# Side-chain recognition between a nanobody and a bacterial protein

The target is a penicillin-binding C-terminal domain-containing protein from a Verrucomicrobiota bacterium, or possibly one domain of it. The binder is a 115-residue nanobody.

Target sequence: MPRKLPPPFLPGTAAEFVARSGNVPRITSPSSEREILLTSANTIPLQAKADADVREIYWFAGKTFIGKGPPQEVVSWKASAGQYELIALDDHGRSASSAITVQ

Starting design: QVQLQESGGGLVQAGGSLRLSCAASGSFFDFYLVTWYRQAPGKQREWVATMLMGGPKVYASSVEGRFTLSRDNAKNTVYLQMNSLKPEDTAVYYCNLQGTRVIYWGQGTQVTVSS

A model of the two together, with the target as the first chain:
């Protein structure tokens, strides 16, 4: 299947088109294994790679805003055991998500 | 099967206020992000603010402190309260409702801020 390209945004054409101008953040920590064991500090390092135009990544777990920082920097998440939808949102509205289990 | 309609735009003088609405015609609770974007003539679309359905809100630095997100779950509506408006806030404002596999866009509402 051909990959969708971001076309010019066209007002008034209520379309399902995904208007992306670049890559979504790629979550590199926690790993893609989706099961994480808490350390004694109860913190999980969050990190993502992003396009050069990104200055901030905002992190969410379920209903909770965790923190923000530049793509190069680790954001520490004080987590409880549970199942979460981890979301990384950049300052251009691009988002990535990962379902994770913290034990 | 979800449709979004923005409203509340208009002409306002600098320093004024407007409240935009993004109303959904389906179940609002099946989606996890509501995002406002804006696009001025000749410029790229700009992220303005995002609300997670669980309540957290984040704002672009250009609007933080001036713009406030809220919602009314009974009406399936998210609001963007825009205070202390500046001419550079002039744009068509769009809401976007994002789920796991589906994204819906509204048609946009024009905001014009005169000096």
């Amino acid at each position: 299947m051909p990959r969708k390209l971001p076309p010019p945004f066209l007002p008034g054409t209520a379309a399902e088109f995904v208007a992306r101008s670049g890559n979504v953040p790629r979550i590199t920590s926690p790993s893609s294994e989706r099961e994480i064991l808490l350390t004694s500090a109860n913190t999980i390092p969050l990190q993502a790679k992003a396009d050069a135009d990104v200055r901030e990544i905002y992190w969410f777990a379920g209903k909770t805003f965790i923190g923000k920082g530049p793509p190069q920097e680790v954001v520490s998440w004080k987590a409880s055991a549970g199942q979460y939808e981890l979301i990384a949102l950049d300052d251009h509205g691009r988002s990535a998500s990962s379902a994770i289990t913290v034990q | 099967q979800v449709q979004l309609q923005e409203s509340g735009g208009g002409l306002v003088q600098a320093g004024g206020s407007l409240r935009l609405s993004c109303a959904a015609s389906g179940s609002f609770f099946d989606f996890y992000l509501v995002t406002w974007y804006r696009q001025a003539p000749g410029k790229q679309r700009e992220w303005v603010a995002t609300m997670l359905m669980g309540g957290p809100k984040v704002y672009a630095s250009s609007v933080e402190g001036r713009f406030t997100l809220s919602r009314d779950n009974a009406k399936n509506t998210v609001y963007l309260q825009m205070n202390s408006l500046k001419p550079e806030d002039t744009a068509v404002y769009y809401c976007n409702l994002q789920g796991t596999r589906v994204i819906y866009w509204g048609q946009g509402t024009q905001v014009t801020v005169s000096s």

All structures and outcomes here come from computation rather than measurement. Numbering runs sequentially along each chain, and residues belong to the binder unless marked as the target's.

The starting design rests mainly on the target's strands. In CDR2, Thr50 lies against target Leu89, while Leu52, Pro56 and Val58 gather around target Phe60. Pro56 also meets target Lys63, Thr64 and Phe65, and Val58 meets target Tyr58. In the framework, Trp47 covers target Tyr58 and Asp91 through Gly93, Tyr37 hydrogen-bonds to the backbone of target Gly93, and Tyr94 and Trp105 contact target Phe9. Gln98 of CDR3 hydrogen-bonds to target Ser95.

Each mutant is made from, and compared with, the best design so far, called the template.

## 1. L52V+I103Q

With L52V+I103Q, predicted binding is far better, and this mutant becomes the template. The shorter, branched Val52 keeps the contact with target Phe60 and, in a shifted pose, adds target Lys63. Position 103 in CDR3 has no stable partner before or after. Valine may let CDR2 sit more snugly, but the two substitutions cannot be credited separately.

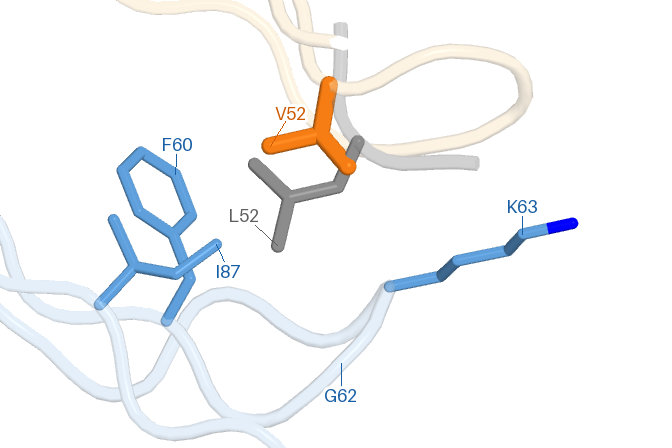
L52V is shown with the old side chain gray, the new one orange, and target Phe60, Gly62, Lys63 and Ile87 blue. In every panel, a dashed line is a polar contact in that particular model; the discussion ignores those that don't recur across predictions.

## 2. P56E

P56E is predicted to be strongly affinity-reducing. Proline contacts target Phe60, Lys63 and Phe65, whereas glutamate retains only the last. The binder moves, and Val58 also loses target Phe60. A flexible, charged side chain seems a poor replacement for a compact ring on this aromatic patch, and Pro56 stays.

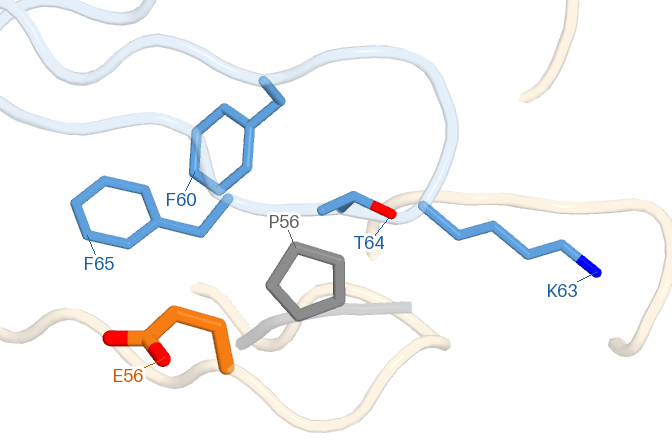
P56E is shown with target Phe60, Lys63, Thr64 and Phe65.

## 3. Y104R

If Y104R is introduced, binding is expected to stay about the same. Neither side chain at this CDR3 position holds a steady contact. The pose changes and Gln98 loses its hydrogen bond to target Ser95, with no evident net cost. The template is unchanged.

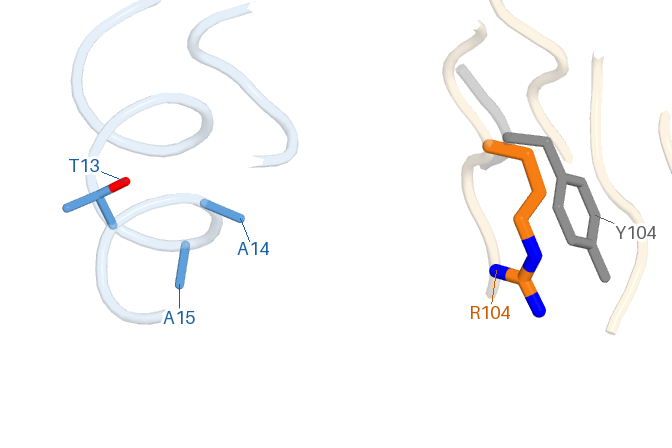
Y104R is shown with target Thr13, Ala14 and Ala15.

## 4. Q103F

The Q103F mutant underperforms the template in modelled binding and is set aside. The pose shifts, but neither glutamine nor phenylalanine settles against the target, so the contacts leave the loss unexplained.

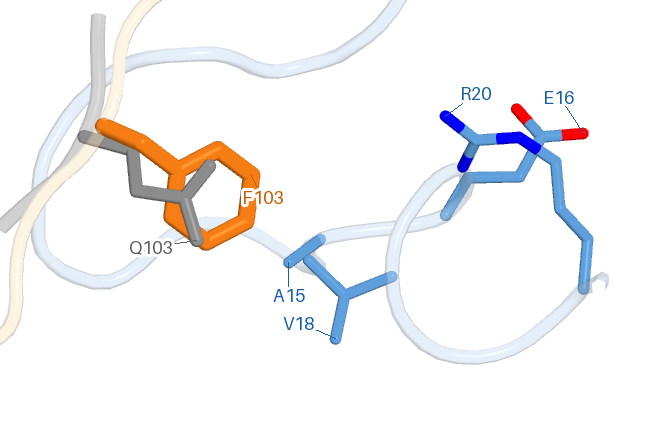
Q103F is shown with target Ala15, Glu16, Val18 and Arg20.

## 5. Q98T+Q103W

The binder with Q98T+Q103W is predicted to bind less well than the template. Thr98 only grazes target Ser95, probably being too short to make glutamine's hydrogen bond. Trp103 finds no lasting partner, although Trp105 gains target Pro6 in the altered pose. Either substitution could be responsible, and neither is kept.

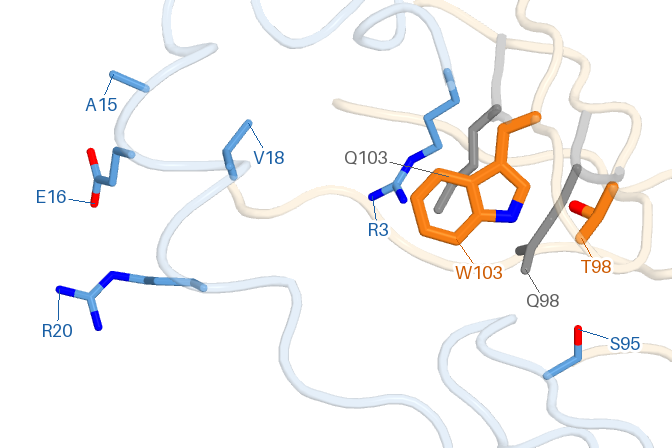
Q98T+Q103W is shown with target residues including Ala15, Glu16, Val18 and Ser95.

## 6. G54T

For G54T, the computed effect on binding is unfavorable. Gly54 in CDR2 merely brushes target Lys63. Threonine lies against target Gly62 and Lys63 and hydrogen-bonds to the former's backbone, so added contacts do not guarantee improvement. The pose moves, and the loop may need the backbone freedom of glycine, which is retained.

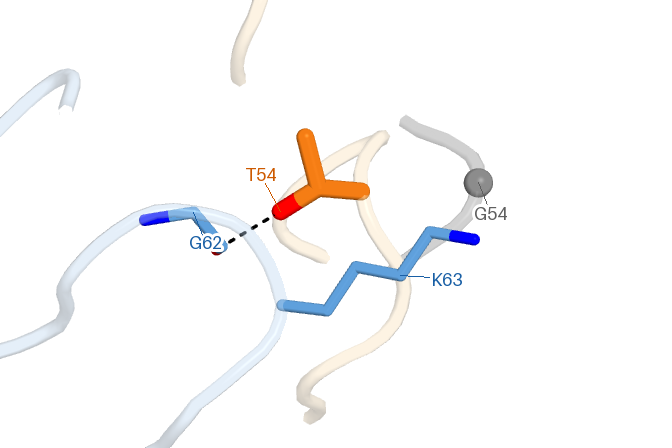
G54T is shown with target Gly62 and Lys63, the old binder superimposed on the new pose.

## 7. T100R

If T100R is made, binding is expected to be better, and Arg100 joins the template. Threonine has no consistent contact from this CDR3 position. Arginine, with a change of pose, forms a salt bridge to target Glu85. Its length and positive charge plausibly recruit an acidic group beyond threonine's reach.

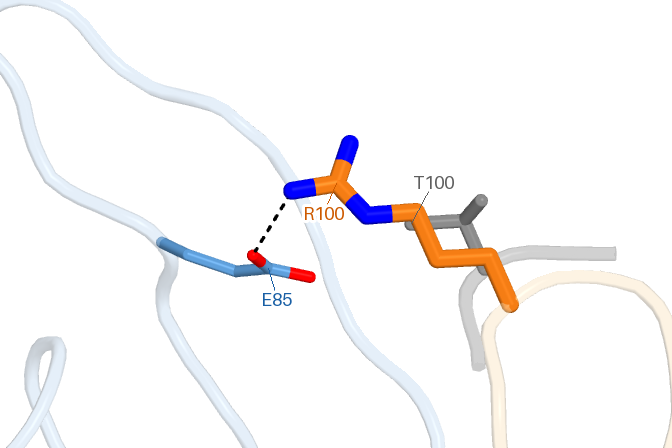
T100R is shown with target Glu85.

## 8. V58I

The prediction classes V58I as strongly affinity-reducing, so Val58 remains. Isoleucine contacts target Tyr58 and Phe60 just as valine does, and Tyr32 even gains target Glu85 as the binder moves. These contacts do not account for the loss. One possibility is that the site is too closely fitted to take an extra methylene group.

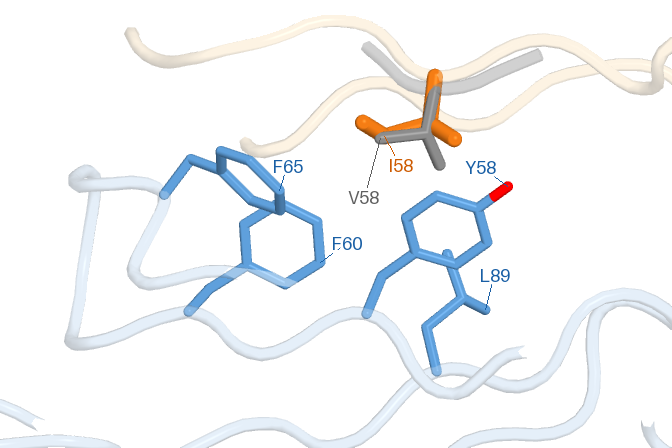
V58I is shown with target Tyr58, Phe60, Phe65 and Leu89.

## 9. R100A

If R100A is introduced, binding is predicted to weaken. Alanine gives up the salt bridge to target Glu85 and makes no steady contact in the resulting pose. Arginine has now surpassed two small, neutral residues here, which supports a contribution from the charge pair. The template keeps Arg100.

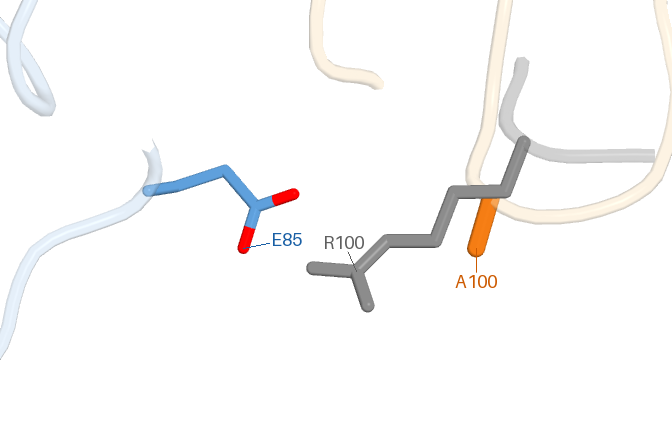
R100A is shown with target Glu85.

## 10. P56Y+V102A

Modelled binding of the P56Y+V102A mutant falls below that of the template, and the pair is dropped. Tyr56 keeps target Phe60 and Phe65 but loses target Lys63. As the pose shifts, Trp47 parts from target Tyr58 and Val58 from target Phe60. In CDR3, Ala102 loses valine's glancing contact with target Glu16. The large ring may displace its neighbors, although this mutant does not isolate its effect.

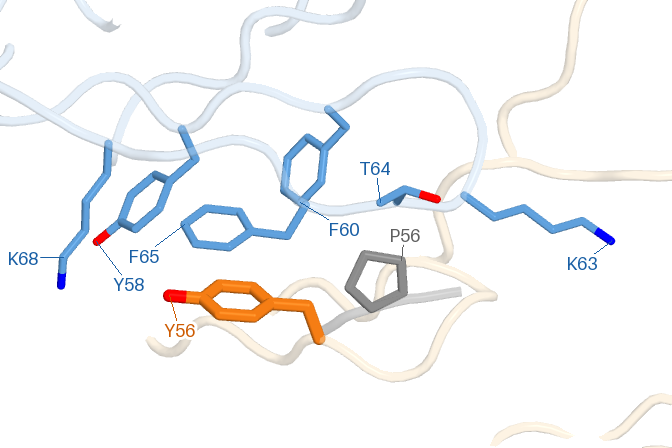
P56Y is shown with target residues including Tyr58, Phe60, Lys63 and Phe65.

## 11. L33K

The binder with L33K falls far short of the template in predicted binding. Leu33 in CDR1 only skims target Ser95, while lysine rests against it and hydrogen-bonds to the backbone of target Gly93. The binder repositions, with Arg45 gaining target Val18 and Pro56 losing target Lys63. Burying a charge near nonpolar strand residues may cost more than the new bond returns. Leu33 is retained.

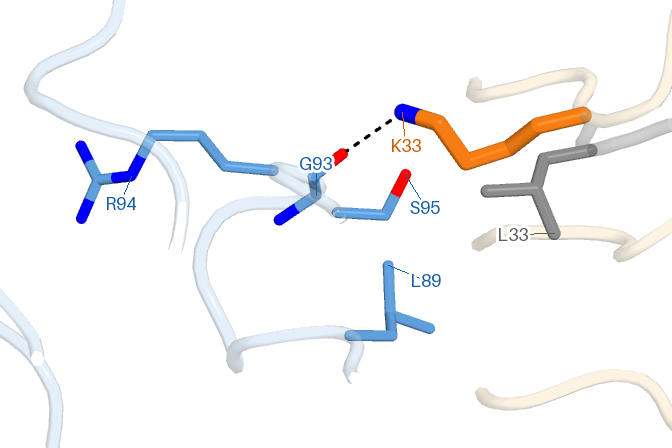
L33K is shown with target Leu89, Gly93, Arg94 and Ser95.

## 12. V52M

The computed verdict on V52M is unfavorable, leaving Val52 in place. Both side chains contact target Phe60, but the pose changes. Methionine is longer and more flexible yet gains no partner, suggesting a preference for a compact residue. That would also fit the earlier replacement of leucine.

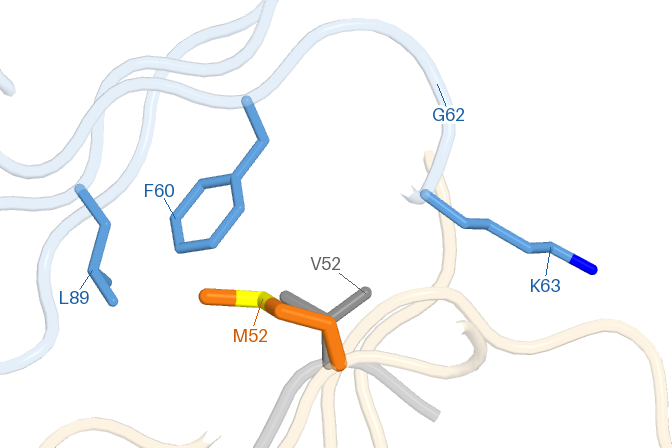
V52M is shown with target Phe60, Gly62, Lys63 and Leu89.

## 13. V102L

With V102L, binding is expected to be comparable, and the template stands. Valine's marginal contact with target Glu16 disappears while the pose holds. This position appears peripheral enough to accept either aliphatic residue.

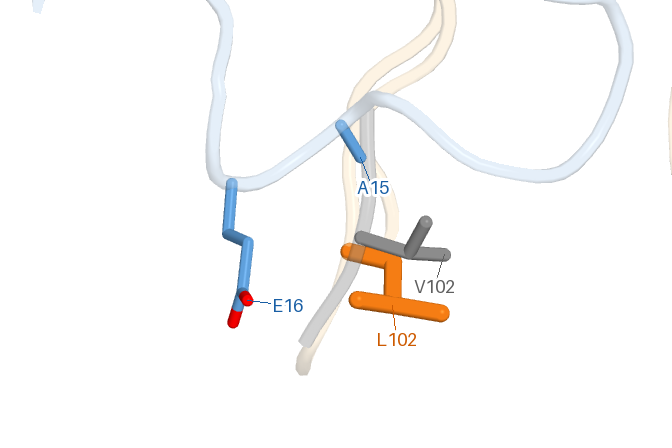
V102L is shown with target Ala15 and Glu16.

## 14. Y104F

Y104F is predicted to be affinity-neutral and is not adopted. In the current template, Tyr104 lies against target Ala14. Phenylalanine, lacking the hydroxyl, has no stable contact in the shifted pose. Neither the hydroxyl nor that contact seems to contribute much.

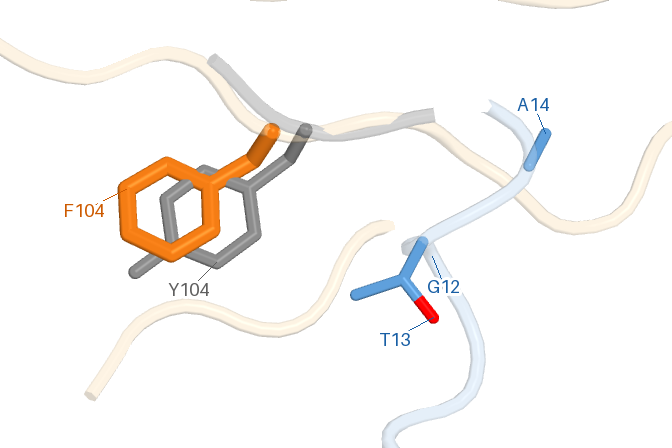
Y104F is shown with target Gly12, Thr13 and Ala14.

## 15. M53N

If M53N is introduced, modelled binding improves, and the mutant becomes the template. Met53 in CDR2 scarcely reaches target Lys63, whereas asparagine hydrogen-bonds to the backbone of target Gly62. In the new pose, Asp30 forms a salt bridge with target Lys63, while Tyr32 loses target Ile87 and Pro56 loses target Phe65. A short amide suits exposed loop backbone, and the polar gains apparently outweigh the lost packing.

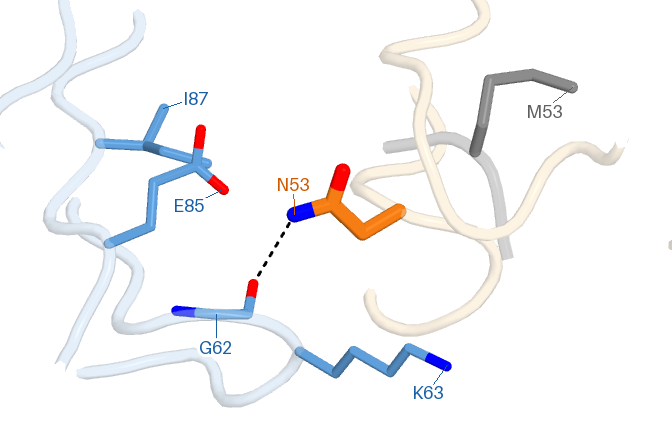
M53N is shown with target Gly62, Lys63, Glu85 and Ile87.

## 16. P56F

The P56F mutant underperforms the template in predicted binding and is discarded. Phenylalanine keeps target Phe60 and trades target Lys63 for target Phe65. The pose holds, yet Trp47 loses target Tyr58. Since this nonpolar replacement also falls short, proline's advantage probably lies in its compact shape or its restraint of the backbone.

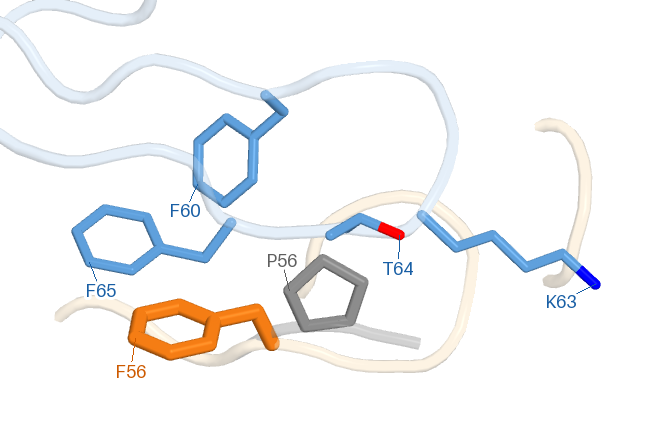
P56F is shown with target Phe60, Lys63, Thr64 and Phe65.

## 17. R101G

The binder with R101G matches the template in computed binding, and Arg101 stays. The pose shifts, but neither residue engages the target steadily. The contrast with Arg100 suggests that positive charge in CDR3 helps where it has a partner.

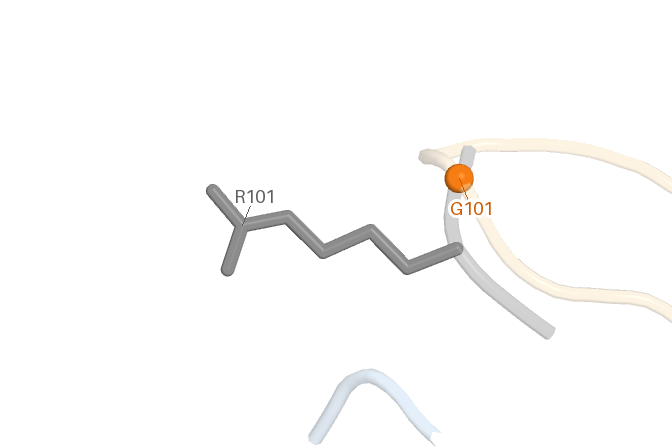
R101G is shown with no target residue close enough to draw.

## The resulting design

The best design carries L52V+M53N+T100R+I103Q. It is predicted to bind far better than the starting design, and its interface is modelled with confidence.

Final sequence: QVQLQESGGGLVQAGGSLRLSCAASGSFFDFYLVTWYRQAPGKQREWVATMVNGGPKVYASSVEGRFTLSRDNAKNTVYLQMNSLKPEDTAVYYCNLQGRRVQYWGQGTQVTVSS

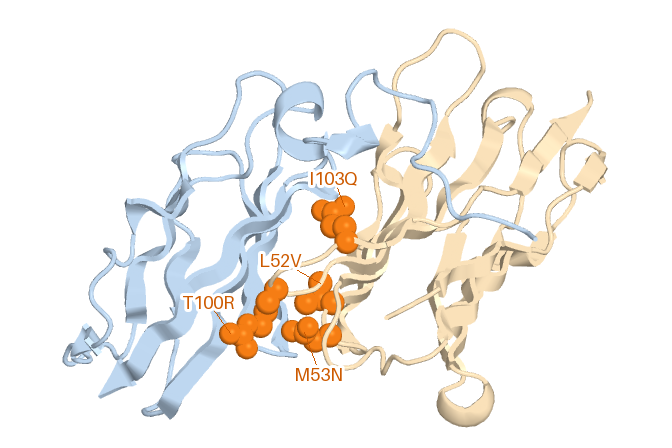
The final complex is shown with the target pale blue, the binder pale orange, and side chains that differ from the start as orange spheres.

## What the target wants from a binder

The predictions favor compact nonpolar residues around target Phe60, namely Val52, Pro56 and Val58, with glycine at position 54. They also favor polar groups with specific partners: Asn53 at the backbone of target Gly62, and Arg100 at target Glu85. Asp30 pairs with target Lys63 and Gln98 with target Ser95, though neither is tested alone. Position 33, which finally rests on target Ile87, does much better with leucine than with lysine.

Thr50 and the framework aromatics complete the modelled interface, although none is varied. Tyr37 and Trp47 sit around target Gly93, and Tyr94 and Trp105 meet the target's Pro7 to Phe9 loop.

The predictions disfavor larger side chains at positions 52, 54, 56 and 58, the charges tried at 33 and 56, and phenylalanine at 103. Positions 101, 102 and 104 tolerate the single substitutions tried but gain nothing from them.